Designing a nanobody against a Chitinibacteraceae nitrite reductase

The surface that this nanobody covers is made mostly of loops, with small contributions from helices and a strand. It is rich in glycine, proline and nonpolar side chains, and it carries little charge. It belongs to the NO-forming nitrite reductase of Chitinibacteraceae, and the sequence used here may be just one domain of that protein. Nothing here is measured: both the structures and the effects on binding are computational predictions.

Target sequence: MKTLTLFMLIALGTATATPAADIQAGKAVYDQICVTCHMAKGEGLPGAFPPLAQSDYFKKATDKQLVHIVSQGITGEVVVNGTTFNSVMPPQTLTDQETADVLNYVSVQFNAGKPRLTAARVQALRAGK

Starting nanobody (VHH): QVQLQESGGGSVQAGGSLTLSCAASGYPEGKRFIGWFRQAPGKENEGVAAIDIDDGIATYADSVKGRFTISRDNAKDTVYLRMNSLKPEDTAIYYCASIYFNRRRMTVYFYWGQGTQVTVSS

Structure prediction before any mutation:
């Protein structure tokens, strides 16, 4: 009687995690960099700092515009939810990953949106693509 | 050098009134606001009201609209927060801050006072 020993090769497939936005990493960046002006709930300070929460400006802005604002800052008039702000947002020294993470956090947490950016997309946008 | 001193905090019954003062001096050149912020125990800092020093335009958080009034006295370099119809939820340390925008340097500076306690009992 020949016993056929079938070696079952169990393929240990490494499950590639779907690249999901790291909302907790985005919150960490927000709490270190953004919160002083835009406040913990993204409400801003009326008249001085525009809201990031429920923001028509954020929802209408392109990814290029958002990355530009974070990277280069903005001055002059900005209208958010019908209110004019004429303030300064300083440029922020953030990595491509940190920029993607914080903007995804603002989209998801404050605007009932979806993640908008990856680090690779931020890199391309900063390069003028 | 910017210096800020809050005063006028204290304890009141719900429905009562208080007026906070912020004496602010030593301003840099540029666009400037004076803001009131508050922090309740175990809660995050929140903006309450702000006034543009140049044009006197006042703005308010939704939670205090119609109850709080921010104003200034240019002769004394003092900003006031009149708080009416106070609620237990208004209990916090209230801070004034000078917010200075420098467009040439693309910077924002905050200068904070020490805070004044407001306690509203039910």
């Amino acid at each position: 009687m020949k016993t056929l020993t079938l070696f079952m090769l169990i393929a240990l497939g490494t499950a590639t995690a779907t690249p999901a936005a790291d909302i907790q990493a985005g919150k960490a960046v927000y709490d270190q960099i953004c919160v002083t002006c835009h406040m913990a709930k993204g409400e801003g300070l009326p008249g001085a700092f525009p809201p990031l929460a429920q923001s028509d400006y954020f929802k209408k802005a392109t990814d290029k515009q958002l990355v530009h604002i974070v990277s280069q800052g903005i001055t002059g008039e900005v209208v958010v939810n019908g209110t004019t702000f004429n303030s300064v947002m300083p440029p922020q020294t953030l990595t491509d990953q940190e920029t993607a993470d914080v903007l995804n956090y603002v989209s998801v947490q404050f605007n009932a949106g979806k993640p908008r950016l990856t680090a690779a997309r931020v890199q391309a946008l900063r390069a003028g693509k | 050098q910017v210096q800020l001193q809050e005063s006028g905090g204290g304890s009141v019954q719900a429905g009562g009134s208080l007026t906070l003062s912020c004496a602010a001096s030593g301003y840099p050149e540029g666009k400037r606001f004076i803001g009131w912020f508050r922090q309740a125990p175990g809660k995050e800092n929140e903006g309450v009201a702000a006034i543009d020093i140049d044009d006197g335009i006042a703005t308010y958080a939704d939670s205090v609209k119609g109850r709080f009034t921010i104003s200034r006295d240019n002769a004394k370099d003092t900003v006031y927060l009149r708080m009416n119809s106070l609620k237990p939820e208004d209990t916090a340390i209230y801070y004034c801050a000078s917010i200075y925008f420098n467009r040439r340097r693309m910077t924002v500076y905050f200068y904070w006072g020490q805070g004044t306690q407001v306690t509203v009992s039910s």

Residues are numbered sequentially along each chain, not by an antibody scheme. Two neighbouring regions of the target make up the site. The first centres on the loop from L45 to F49. In the starting design, binder F37 and A50 rest against target L45, binder T59 against P46 and G47, and binder F33 against G47 and A48. Target F49 is met by I99, F101, V108 and F110 of the binder's third complementarity-determining region, CDR3. The second region comprises target G73 to G76 and N86 to P91, and it is covered mainly by CDR3.

Each variant is built on the best design so far, called the current lead, and is compared with it. All substitutions are in the binder.

1. Here F33->M + T59->N is examined, and predicted binding to the target is enhanced by it. In CDR1, the flexible methionine lies against target G47 and A48, as the aromatic ring did. In CDR2, asparagine stays against target P46 and G47 but gives up threonine's hydrogen bond to the P46 backbone. Elsewhere, binder K31 gains a hydrogen bond to the backbone of target N86, while binder E46 comes close to the similarly charged target E43. The new side chains may fit this loop more comfortably, but neither can be credited alone. Both are carried forward in the new lead.

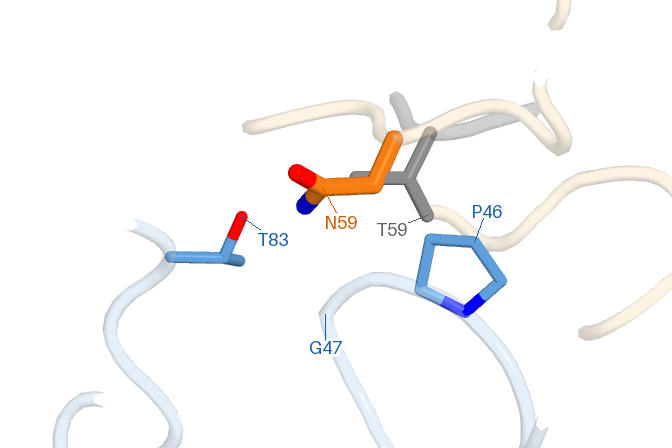
The T59->N substitution beside target P46, G47 and T83, with the old side chain in gray, the new one in orange and target residues in blue. Dashes in these pictures mark polar contacts in a single prediction; the description keeps to bonds found in a majority of the models.

2. It seems from the prediction that the N59->M variant binds the target much less strongly than the current lead. This CDR2 position meets target P46 and G47 with either side chain, and the approach of binder E46 to target E43 disappears, which should do no harm. The contacts therefore do not explain the loss. One possibility is that a short polar side chain suits this spot better than a long nonpolar one. N59 stays.

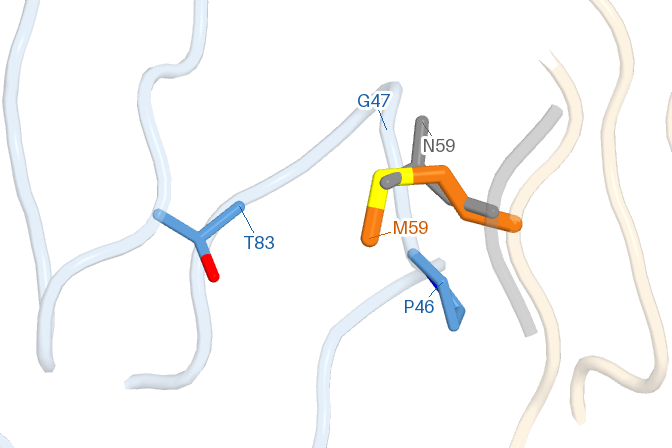
The N59->M substitution beside target P46, G47 and T83.

3. Our model suggests that G35->S + M106->I greatly hinders recognition of the target. Position 35, in CDR1, only grazes target L45 as either glycine or serine. In CDR3, M106 reaches target G73, I74, T75 and P91, whereas isoleucine keeps only T75. The hydrogen bond from binder K31 and the close approach of the glutamates also disappear. Isoleucine is shorter and branches near the backbone, so lost reach is a plausible cause, although the serine may contribute. Neither substitution is kept.

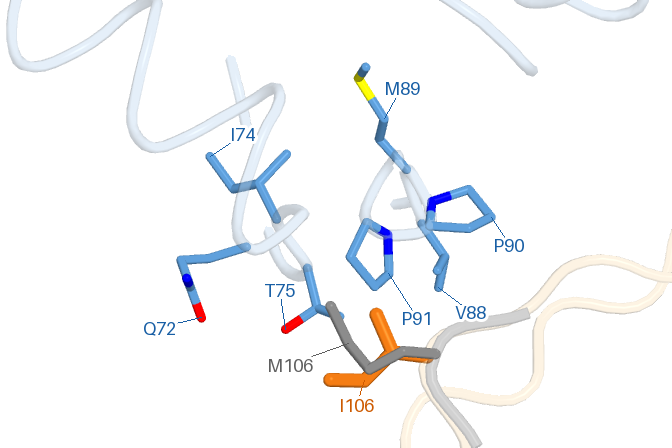
The M106->I substitution among target residues including I74, T75 and P91.

4. Here F101->I is examined, and computed binding is essentially unaffected by it. The phenylalanine in CDR3 covers target A48, F49, S87 and V88, and isoleucine retains F49 and V88. Binder M33 also loses target G47, binder K31 loses its hydrogen bond, and the glutamates separate. Nonpolar contact with target F49 and V88 may thus be the main job of this position, and the K31 bond appears dispensable in this setting. With no gain, the lead keeps F101.

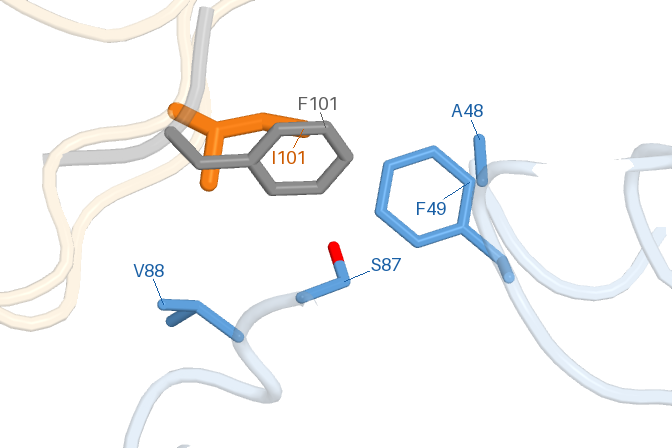
The F101->I substitution beside target A48, F49, S87 and V88.

5. The R103->S + M106->T variant seems, in the model, to bind much less strongly than the current lead. Both positions are in CDR3. Binder R103, which hydrogen-bonds to target N86 in the starting design, only brushes G76, N86 and V88 in the lead, and serine makes no lasting contact. Threonine at 106 trades methionine's close fit against target G73, I74, T75 and P91 for glancing contact with V88, P90 and P91. As in variant 3, shortening M106 accompanies a large loss, which suggests that its length matters, though neither variant isolates it. The lead is unchanged.

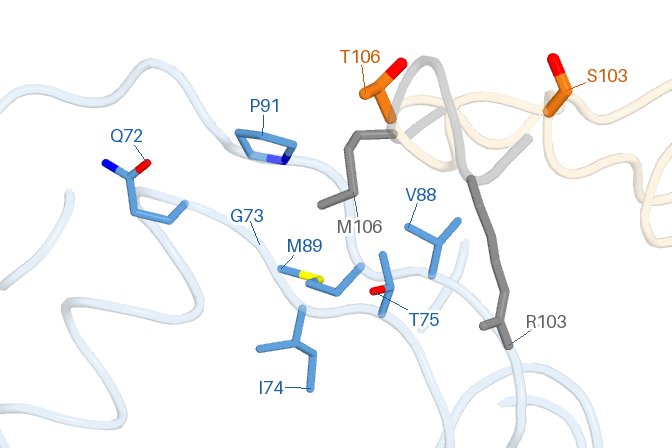
The R103->S + M106->T substitutions with target residues including G73, I74, T75, V88 and P91.

6. Our model suggests that N59->T + F101->G strongly hinders recognition of the target. Threonine in CDR2 restores the hydrogen bond to the backbone of target P46 and still rests on P46 and G47. Glycine in CDR3 has no side chain to cover target A48, F49, S87 and V88, and is left just skimming V88. The binder K31 bond and the glutamate approach are lost too, as they are without net cost in variant 4. Since isoleucine is tolerated at 101, the likely problem is the removal of nonpolar bulk, perhaps with added loop flexibility, but the reversion at 59 may share the blame. Both substitutions are dropped.

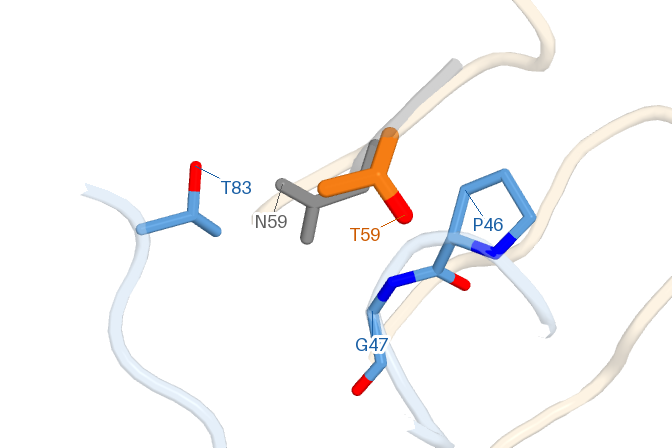
The N59->T substitution beside target P46, G47 and T83.

7. Here V108->P + F110->L is examined, and predicted binding is greatly diminished by it. In the lead, binder V108 sits against target F49, V88 and P90, and binder F110 against T36, C37 and F49. The variant cannot be placed on the target with confidence, so its contacts are unknown. Proline restricts the backbone and removes an amide hydrogen, while leucine lacks the broad face of a ring. Either could disturb the way this end of CDR3 meets target F49. The lead retains V108 and F110.

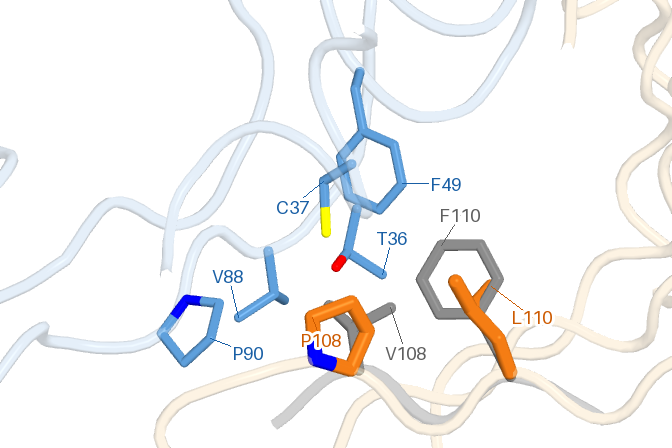
The V108->P + F110->L substitutions with target T36, C37, F49, V88 and P90.

8. It seems from the prediction that the R103->F variant binds the target more strongly than the current lead. Arginine at this CDR3 position makes only light contact with target G76, N86 and V88, but phenylalanine settles against T75, N86, S87 and V88. These target residues offer no negative charge to pair with arginine, whereas a ring can cover them without the cost of stripping water from a charged group. That is a reasonable explanation for the gain, which here belongs to a single substitution. F103 joins M33 and N59 in the new lead.

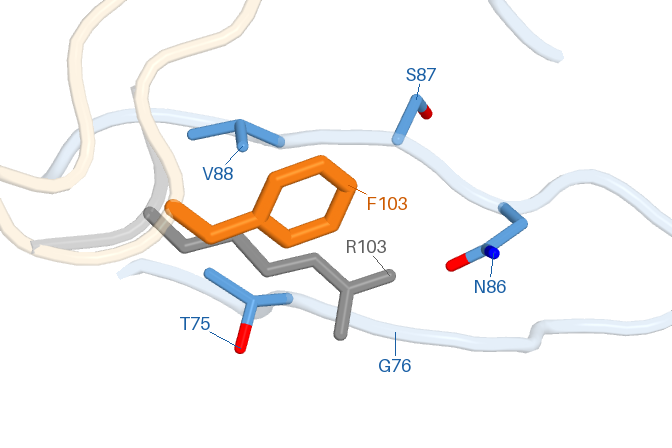
The R103->F substitution beside target T75, G76, N86, S87 and V88.

9. Our model suggests that Y100->F does not appreciably affect recognition of the target. Although this CDR3 residue lies between binder I99 and F101, both of which touch target F49, neither tyrosine nor phenylalanine makes a persistent contact of its own. The substitution removes only a hydroxyl group, and any support that the ring gives to the loop is presumably preserved. The lead keeps Y100.

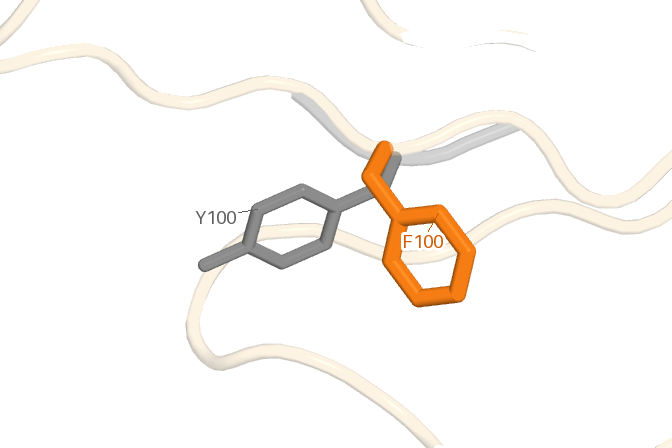
The Y100->F substitution, with no target residue near enough to be drawn.

10. Here F103->L + V108->I is examined, and modelled binding is diminished by it. Within CDR3, leucine at 103 holds on to target V88 but loses T75, N86 and S87. Isoleucine at 108 meets target F49, V88 and P90, just as valine does, and binder F101 loses contact with target A48. Taken with variant 8, this suggests that position 103 benefits from the breadth of a ring as well as from being nonpolar, although the extra bulk at 108 could also play a part. Neither substitution is adopted.

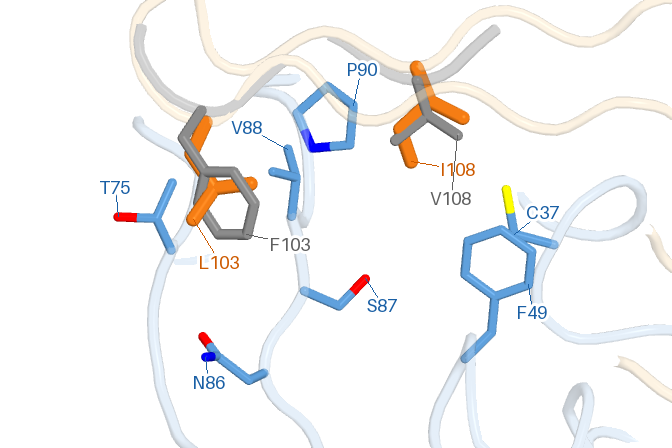
The F103->L + V108->I substitutions with target residues including F49, T75, N86, S87, V88 and P90.

11. The M33->S variant seems, by computation, to bind less strongly than the current lead. Methionine reaches from CDR1 to target G47 and A48, while serine has no stable contact with the target. Glycine and alanine project very little, so the binder probably has to span the gap with a sizeable side chain, as both methionine and the original phenylalanine do. M33 stays.

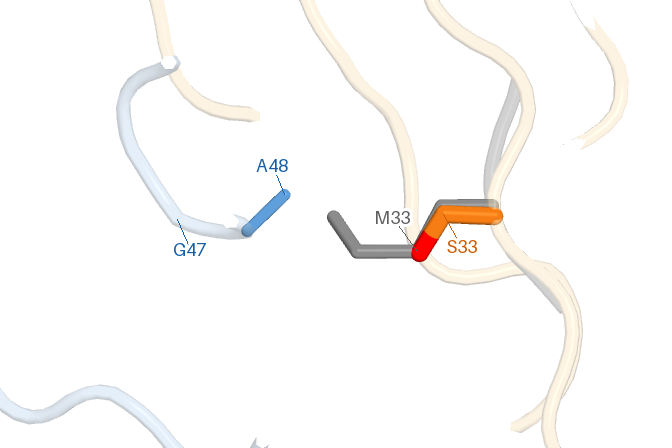
The M33->S substitution beside target G47 and A48.

12. Our model suggests that M33->Q + I99->L severely hinders recognition of the target. In the lead, M33 of CDR1 lies on target G47 and A48, and I99 of CDR3 on target F49. No reliable arrangement of the complex emerges for the variant, so new contacts cannot be described. Glutamine puts a polar amide in place of a nonpolar thioether, and leucine moves the branch point of the side chain. Either polarity or shape could be responsible, and the pair is discarded.

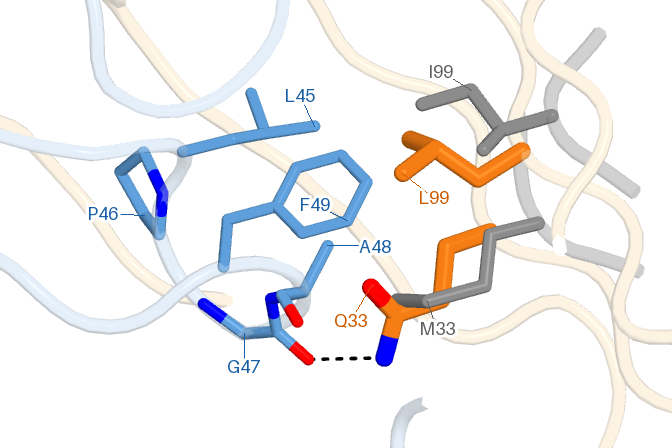
The M33->Q + I99->L substitutions with target L45, P46, G47, A48 and F49.

13. Here A50->G + N102->T is examined, and binding is predicted to be sharply diminished by it. The methyl group of A50, in CDR2, rests against target L45, whereas glycine loses that contact and merely grazes P46. Position 102, in CDR3, is in faint contact with target V88 both before and after. Loss of a small, snug nonpolar contact is the more visible explanation, but either substitution could also alter the conformation of its own loop. A50 and N102 remain.

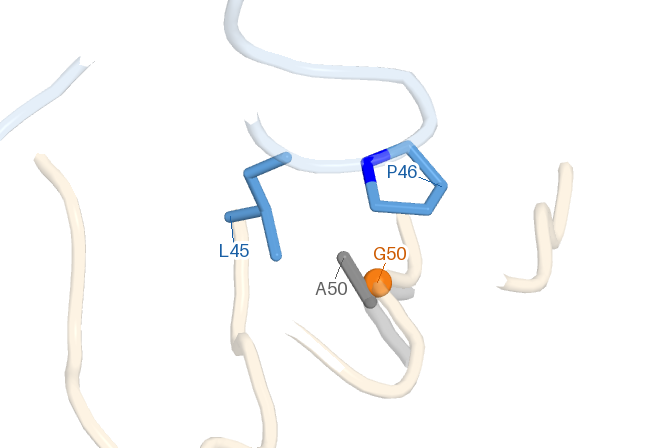
The A50->G substitution beside target L45 and P46.

14. It seems from the model that the T107->V variant binds the target about as strongly as the current lead. Threonine and valine have nearly the same shape, and at this CDR3 position each only skims target V88 and P90. Binder F101 loses target A48, with no evident cost. Replacing a hydroxyl with a methyl probably achieves little where the side chain is so lightly engaged. The lead keeps T107.

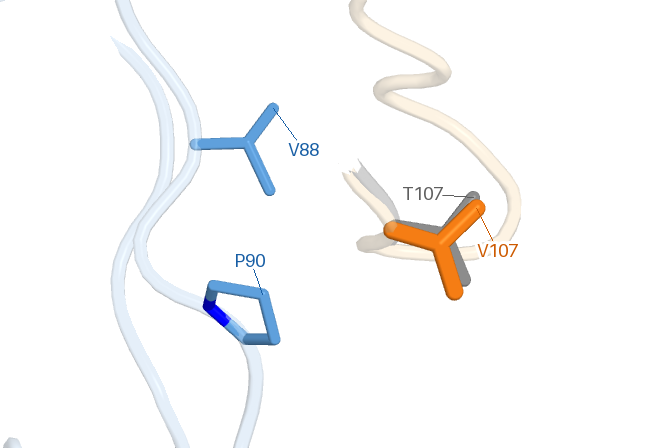
The T107->V substitution beside target V88 and P90.

15. Our model suggests that F101->W leaves recognition of the target much the same. Tryptophan in CDR3 covers target A48, F49, S87 and V88, as phenylalanine does, and adds a hydrogen bond to S87. Meanwhile, binder A50 loses its contact with target L45, and binder V108 its contact with P90. The larger ring may gain locally while slightly unseating other parts of the interface. F101 is retained.

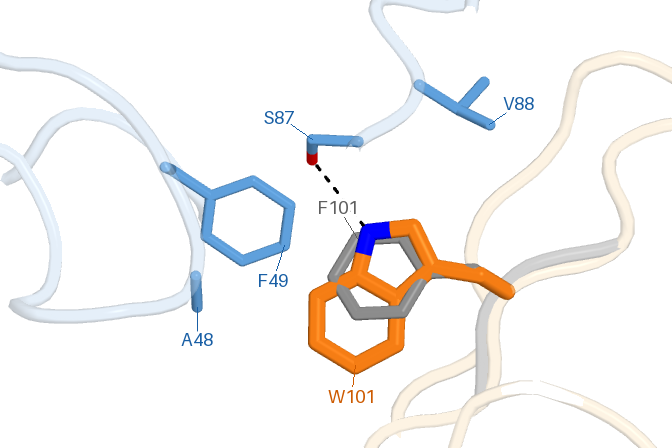
The F101->W substitution beside target A48, F49, S87 and V88.

The best design overall is variant 8, which carries F33->M + T59->N + R103->F. It is predicted to bind far better than the starting nanobody, and its interface is modelled with confidence.

Final sequence: QVQLQESGGGSVQAGGSLTLSCAASGYPEGKRMIGWFRQAPGKENEGVAAIDIDDGIANYADSVKGRFTISRDNAKDTVYLRMNSLKPEDTAIYYCASIYFNFRRMTVYFYWGQGTQVTVSS

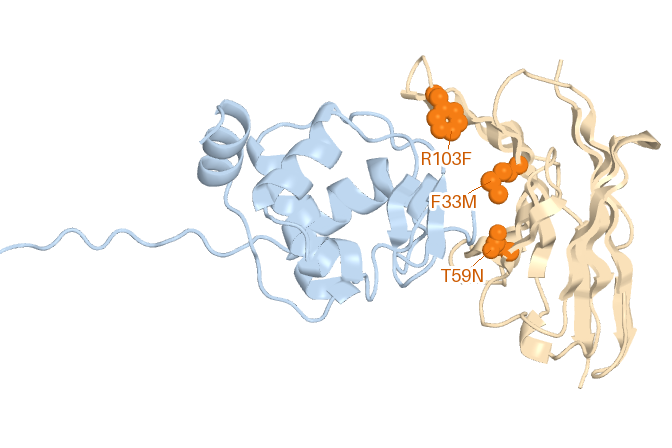
The whole final complex, with the target in pale blue, the binder in pale orange and the side chains that differ from the start as orange spheres.

Against this target, the predictions favor broad nonpolar contact, supplied mostly by CDR3. Binder I99, F101, V108 and F110 gather around target F49, while binder F101, F103 and V108 cover target V88. Position 101 accepts phenylalanine, isoleucine or tryptophan about equally, and phenylalanine is the best residue tried at 103. A long, unbranched methionine at 106 appears to suit target G73 to T75 and P91. Along the target loop from L45 to A48, the favored binder residues are methionine at 33 for its reach, alanine at 50 for its methyl group, and the short, polar asparagine at 59.

The predictions argue directly against serine at binder position 33 and methionine at 59. On the weaker evidence of paired substitutions, they also discourage glycine at 50 or 101, shorter branched residues at 106, and the combinations V108->P + F110->L and M33->Q + I99->L. Conservative substitutions at 100 and 107 make little difference, and an added hydrogen bond does not by itself promise better predicted binding. The favored binder keeps target F49 and V88 covered and has side chains long enough to reach the loops on either side.